# Redesigning a nanobody against a MOSC domain protein

Our target is a MOSC domain-containing protein from Neisseriales: MPMLTALYRYPVKSAHGDALAHCRVDARGLPDDRSWMVADPDGRFITGRECPQLVTVAATVDEAGLHVAAPGREPLTVSRAAFTEPHPAVVWRDGFEAWHGPHAADDWFSDFLDRPVRLMHTGDTRRRVSAFPDIPLSFADGFPLLLIGDASRRQLEHWVGRPLEMARFRPNLVIDGADAFAEDGWKRLRIGEVELELVRPCERCVFTTIDPDTGVRSADGEPLRTLARYRRGERGVLFGQNALVRRGGMLTVGSAVEVLKAA

Our starting nanobody, numbered sequentially along its chain: EVQLVESGGGLVQPGGSLRLSCAASGSESDFVLKAWYRQAPGKGRELVAGIELYGETFYADSVKGRFTISRDNAKNTLYLQMNSLRPEDTAVYYCAFFELDIRKYTPAIYWGQGTLVTVSS

The two are predicted to dock like this:
């Protein structure tokens, strides 16, 4: 029986993730997941490829708001309520309204990246998943959840010939107890009261070559080079499955994963 | 290494009550989550109830209003009070304690061996 073995949240897009023992989910995915974004002054997403050092920014959330920290810098806390100024935001080709405001947050990230940037918040965004217009979307690329099997990571690690951390792939859910790449055949899952629909393989890019702890890009192009060899599909290089929440509830690490529908 | 030992399982009639205990030994670490899971014959392991580090609790829908999770931090013991028991509550009950692995930001999970609860007429 497959089991949920990890949960991750990434409050700031492209920054370091936050491991969770449990989390409530709804149609938006995990609360506060990709709810903040570092953007240029025009509101355009600054990619982790452009600024790989963003992975070293620790980001956590609580009732007081967003807490960010990096080595050798004073930590910053900003409340959700401080993001009151509407501004256009762009993620890839998606333009939508987002919120901006705390000058201290802008200064902190501008100093960290040595370039003018703004910290933006999704707020009550009108952004939606393209093929599923009833589903709200954060600053995530295209879907509220990413699910990866740990056996798939272990198989990739075997092909590459050295350790690969799951954090490199930035999943929200990690499943174990199934064969490598079994998630490619899953359509519907139940975990406790939660039901998920797996709707699209996740396309991977050069960001997977960036060490999640140091921000250093691999010299040999791994693991993307190996993924291109074994995991090429019609839409690109594939690793993991994008998912929607069809019934919300509490996700807790250690719960059994029931496959309700497979291809 | 943390060791968890469950106790309090047994045979009970429908409508009855049991109190499960889970004693932890071998570590004085703070645990970010303490939880009860159960596994009925032929089914996967499912969450029953959890209690967070700072005391917030949550429950599976099937047990809300009937089960109460609690803890005694001084004794490093987790409890599950089970009232109004039904035949479908028959399962092996496991406790799990979640320790934060600060090196990898991944919780380490310690499981008990389980205690059997049978609800039968």
């Amino acid at each position: 029986m497959p089991m949920l073995t990890a949960l991750y949240r990434y409050p700031v897009k492209s920054a370091h993730g936050d491991a969770l023992a449990h989390c409530r989910v709804d149609a938006r995915g995990l609360p506060d997941d990709r709810s903040w974004m570092v953007a240029d002054p025009d509101g355009r997403f600054i990619t982790g490829r452009e600024c790989p050092q963003l992975v070293t920014v620790a980001a956590t959330v609580d009732e007081a708001g967003l807490h960010v920290a990096a080595p050798g810098r004073e930590p910053l806390t900003v409340s959700r309520a401080a993001f009151t100024e509407p501004h256009p935001a762009v993620v890839w080709r998606d333009g939508f309204e987002a919120w901006h405001g705390p000058h201290a947050a802008d200064d902190w990230f501008s100093d960290f990246l040595d370039r003018p940037v703004r910290l933006m918040h999704t707020g009550d965004t009108r952004r939606r998943v393209s093929a599923f217009p009833d589903i709200p979307l954060s600053f995530a690329d295209g879907f509220p959840l990413l699910l990866i099997g740990d056996a798939s990571r272990r198989q990739l690690e075997h092909w590459v010939g050295r350790p690969l951390e799951m954090a490199r792939f930035r999943p929200n859910l990690v499943i174990d107890g199934a064969d490598a790449f079994a998630e490619d055949g899953w359509k519907r899952l139940r975990i406790g009261e939660v039901e998920l629909e797996l709707v699209r393989p996740c396309e991977r890019c050069v960001f997977t070559t960036i060490d999640p702890d140091t921000g250093v890009r691999s010299a040999d192009g791994e693991p993307l080079r190996t993924l291109a060899r074994y995991r090429r599909g019609e839409r690109g290089v594939l690793f993991g499955q994008n998912a929607l929440v069809r019934r919300g509830g509490m996700l807790t690490v250690g719960s059994a994963v029931e496959v309700l529908k497979a291809a | 290494e943390v060791q968890l030992v469950e106790s309090g399982g047994g045979l009970v009639q429908p409508g009855g009550s049991l109190r499960l205990s889970c004693a932890a030994s071998g570590s004085e670490s703070d645990f970010v989550l303490k939880a009860w899971y159960r596994q009925a014959p032929g089914k996967g392991r499912e969450l029953v109830a959890g209690i967070e580090l700072y005391g917030e609790t949550f429950y599976a829908d099937s047990v809300k209003g009937r089960f109460t999770i609690s803890r005694d931090n001084a004794k490093n013991t987790l409890y599950l009070q089970m009232n109004s028991l039904r035949p479908e509550d028959t399962a092996v009950y496991y406790c799990a304690f979640f320790e934060l692995d600060i090196r990898k930001y991944t919780p380490a999970i310690y499981w008990g061996q389980g205690t059997l609860v049978t609800v039968s007429s």

Every structure and binding outcome here is computed, not measured.

## E52T

We begin in the binder's CDR2, where E52 hydrogen-bonds to target H22 and rests against it. The binder with E52T should bind less avidly than the starting design, by prediction. The mutant has no reliable placement on the target. Threonine can hydrogen-bond too, but may be too short to reach the histidine.

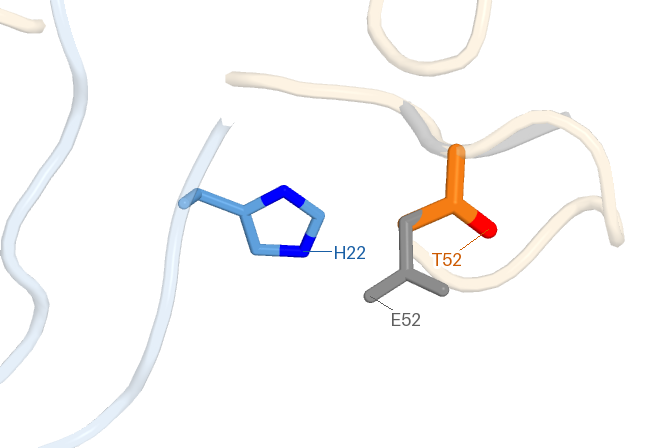
E52T near target H22, overlaid on the earlier pose, with the old side chain gray, the new orange and the target blue. In every panel, a dashed line is a polar contact in that particular model; the text follows the consensus of the predictions, so the two can differ.

## L33R

Binder L33, in CDR1, lies against target A21 and H22. Following L33R, binding is predicted to be looser, and no clear pose emerges. A long, charged side chain probably fits poorly where leucine sat.

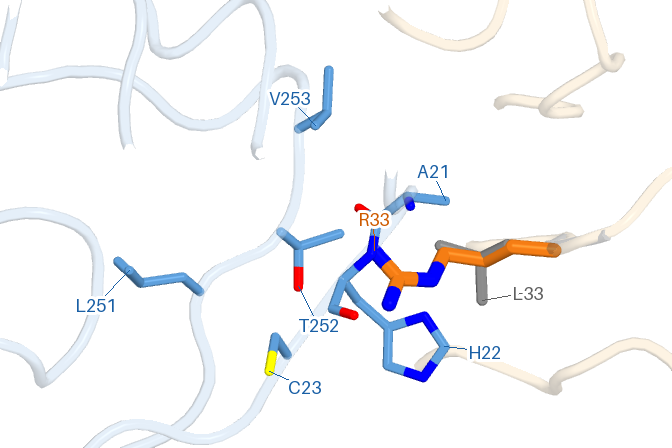
L33R overlaid on the earlier pose, near target A21, H22 and V253.

## F98L

In CDR3, binder F98 touches target A21 and V253. Introducing F98L is expected to raise binding greatly, and this mutant becomes the best design so far. Leucine keeps V253 and lets go of A21. Perhaps the smaller hydrophobic side chain lets its neighbors settle more comfortably.

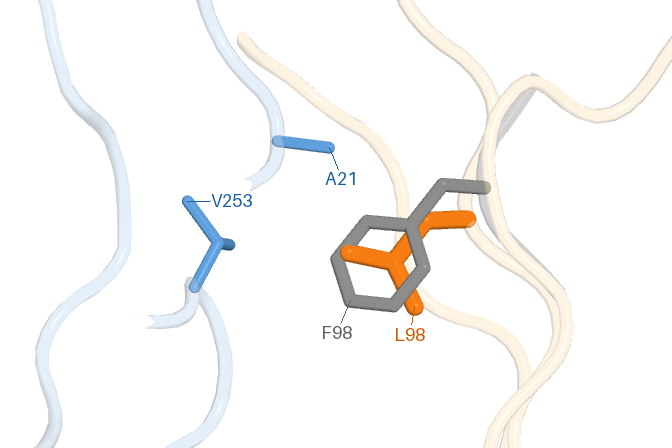
F98L with target A21 and V253.

## K104S + I109F

Both swaps are in the binder's CDR3: K104 has no lasting target contact, while I109 leans on target V253. The sequence containing them binds far more loosely in the prediction than the best design so far. Its position is uncertain. A ring might crowd V253, though we cannot separate the swaps.

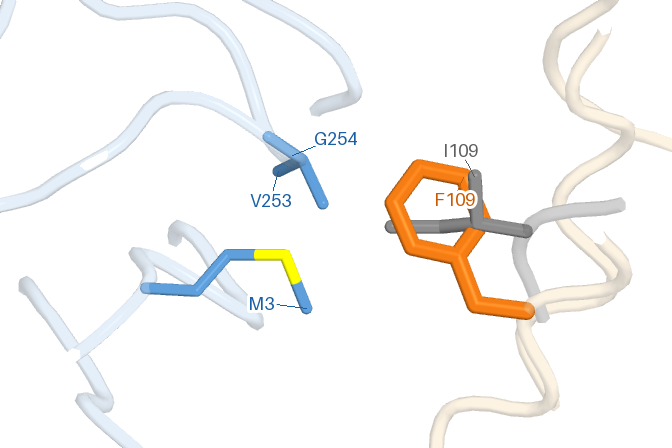
I109F with target M3, V253 and G254.

## F58V + K104L

Binder F58, in CDR2, rests on target H22, and K104 has no steady partner. This mutant is predicted to bind much less avidly, with no trustworthy pose. Valine may miss the ring's broad contact with histidine, but K104L could also contribute.

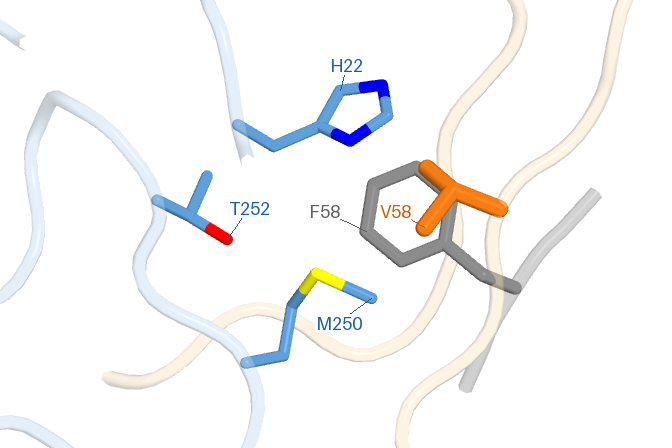
F58V with target H22, M250 and T252.

## E52I

Back to binder E52 and its hydrogen bond to target H22. Following E52I, we expect far weaker binding. The binder finds no definite seat, plausibly because isoleucine's side chain cannot make that bond.

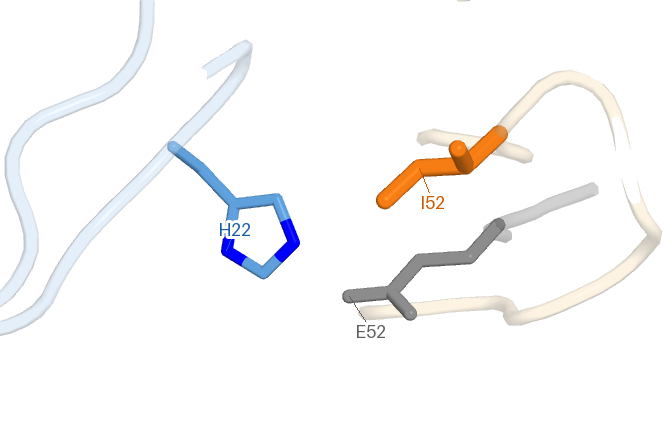
E52I beside target H22.

## L33V + F58A

Here binder L33 touches target A21, and binder F58 touches target H22. Introducing both swaps lowers predicted binding sharply and leaves the pose unresolved. Both side chains shrink, so the pair probably leaves gaps.

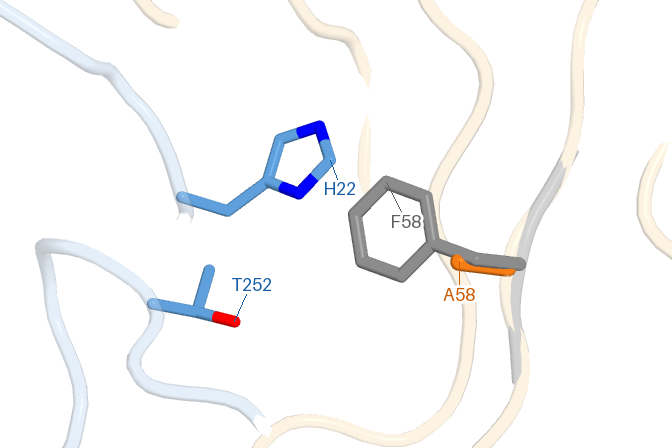
F58A overlaid on the earlier pose, near target H22 and T252.

## L33M + F58H

Take the same binder positions, L33 on target A21 and F58 on target H22. The sequence containing L33M + F58H is modelled as binding much more loosely, again without a dependable pose. Sizes change little here, so shape or polarity may matter too.

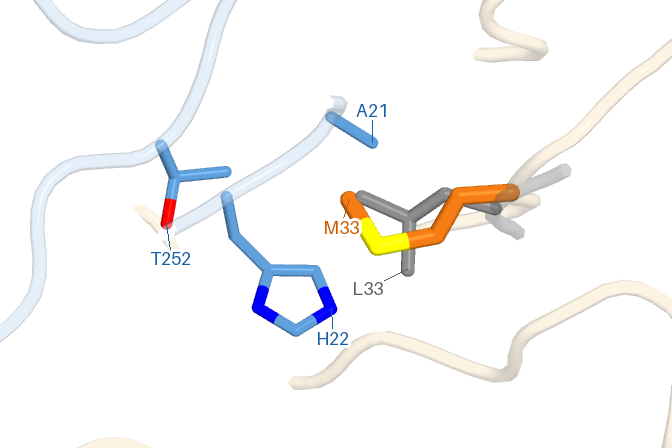
L33M with target A21, H22 and T252.

## D30N

Binder D30, in CDR1, makes no persistent target contact. The binder with D30N should bind more avidly, the prediction says, so we carry it forward alongside F98L. N30 has no steady partner either. A negative charge is gone, but the contacts don't explain the gain.

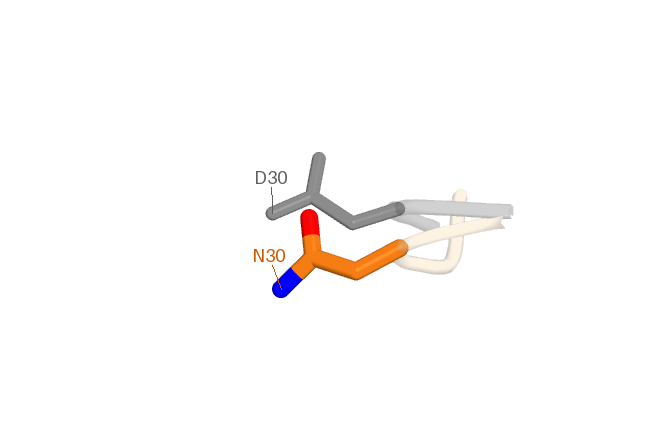
D30N, with no target residue close enough to draw.

## F58V + I109V

In the best design so far, binder F58 touches target H22 and M250, and binder I109 touches target V253. Following these swaps, predicted binding is far looser, and the placement is unclear. Trimming two hydrophobic contacts may be costly, though we cannot divide the blame.

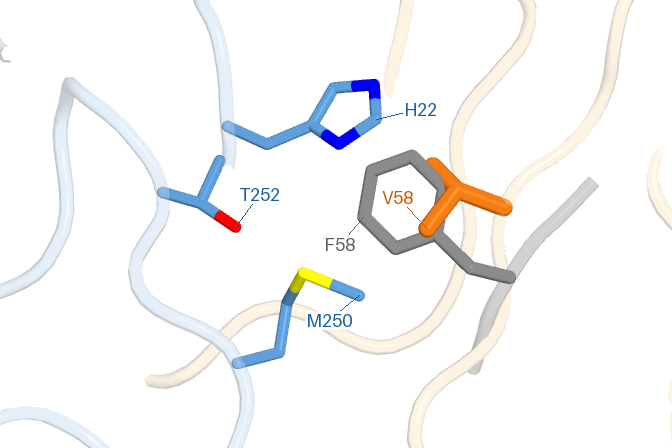
F58V with target H22, M250 and T252.

## L33R + F58Y

Binder L33 now meets target A21 and H22, while binder F58 meets target H22 and M250. Introducing this pair is expected to lower binding substantially. No convincing pose appears. L33R was already unfavorable alone, so we learn little about tyrosine.

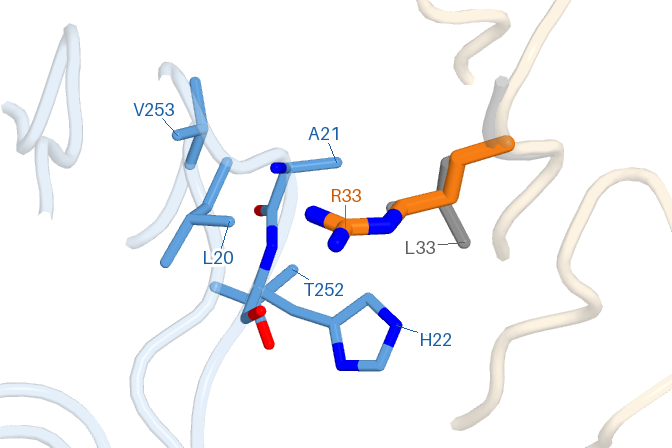
L33R overlaid on the earlier pose, near target A21, H22 and T252.

## V32L

Binder V32, in CDR1, only grazes target A21. The sequence containing V32L binds much more loosely in the model, with no settled pose. So faint a contact hardly explains that; leucine might disturb the loop carrying L33.

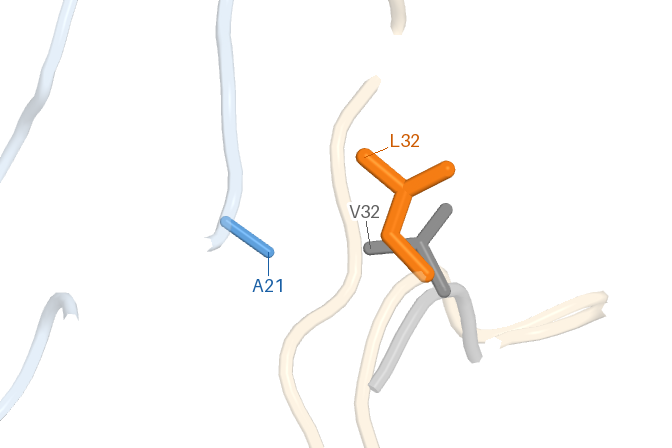
V32L beside target A21.

## E52R

Again we take binder E52, hydrogen-bonded to and nestled against target H22. The binder with E52R is predicted to bind far less avidly, and cannot be placed with confidence. Arginine has reach, but it is bulky, positive and donates hydrogen bonds. The histidine seems to prefer glutamate's acceptor.

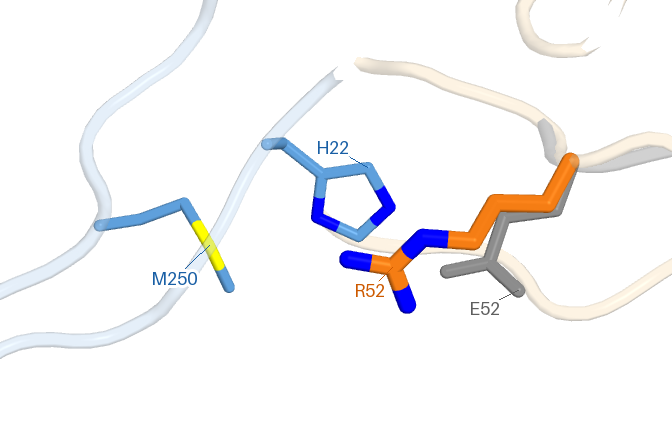
E52R overlaid on the earlier pose, near target H22 and M250.

## E52N + I109T

These swaps alter binder E52, the partner of target H22, and binder I109, which rests on target V253. Following both, we expect much looser binding. The binder adopts a different pose: N52 hydrogen-bonds to the backbone of V253, and T109 has no stable contact. The new bond apparently cannot replace what the pair gives up.

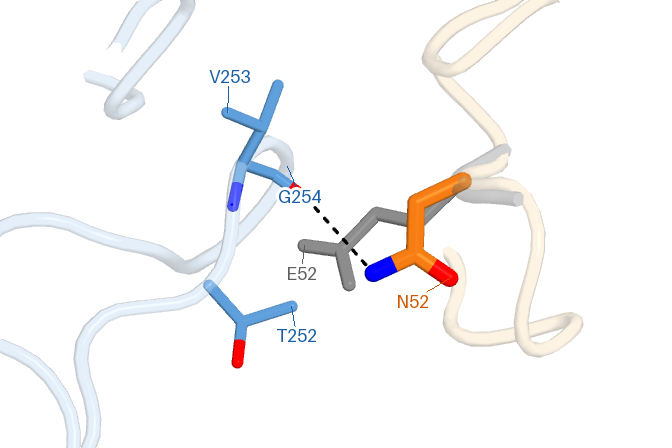
E52N with target T252, V253 and G254, the old binder overlaid on the new pose.

## Y54R + I102R

Neither binder Y54, in CDR2, nor binder I102, in CDR3, holds a steady target contact. Introducing both arginines raises predicted binding, and we keep them. R54 still has no regular partner, but R102 forms a salt bridge with target D18 and a hydrogen bond to the backbone of target A19. Its long, positive side chain suits that acidic spot and is a likely contributor, although neither swap is tested alone.

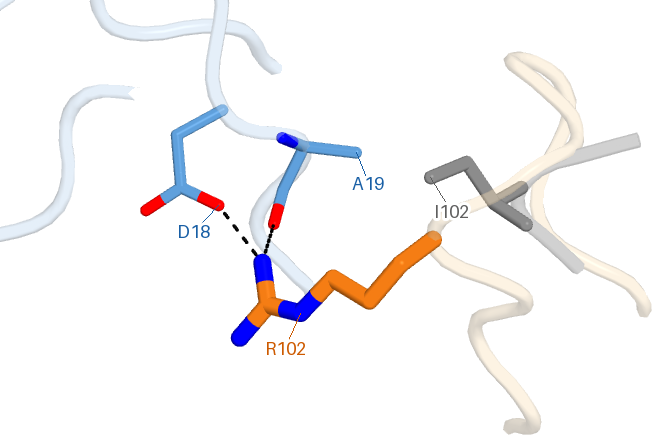
I102R with target D18 and A19.

## What this target wants

Our best design overall carries D30N + Y54R + F98L + I102R. It has a confidently modelled interface and is predicted to bind far better than the start.

Its sequence: EVQLVESGGGLVQPGGSLRLSCAASGSESNFVLKAWYRQAPGKGRELVAGIELRGETFYADSVKGRFTISRDNAKNTLYLQMNSLRPEDTAVYYCAFLELDRRKYTPAIYWGQGTLVTVSS

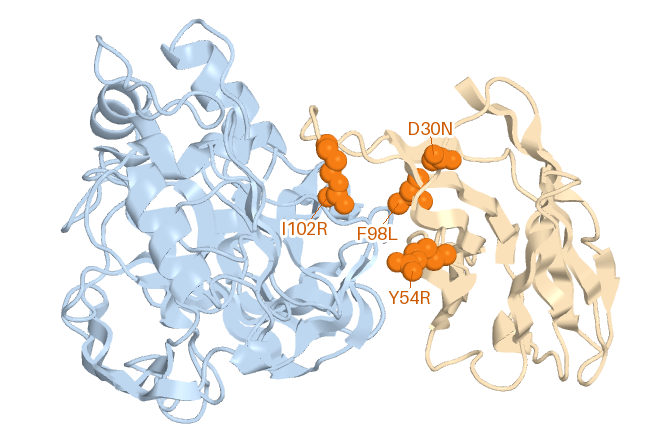
The final complex, target pale blue and binder pale orange, with changed side chains as orange spheres.

Around target A21 and H22, the predictions favor binder E52 as a hydrogen-bond partner, flanked by L33 and F58. Around target V253, they favor aliphatic side chains: L98 rather than phenylalanine, together with I109. Toward target D18, they appear to welcome a positive side chain, R102.

Other binder contacts go untested. In CDR3, L100 meets target A19 and L20, Y105 meets Y8, H16 and A167, and P107 meets A6 and V253. Framework residues Y37, R45, L47 and W111 hold the target's T252 to A256 stretch, with Y37 and R45 hydrogen-bonding to its backbone.

The predictions disfavor replacing binder E52, putting arginine at 33 or putting leucine at 32. Every mutant altering F58 or I109 also fares worse, but always with a second swap, so leaving those two alone is the more tentative advice.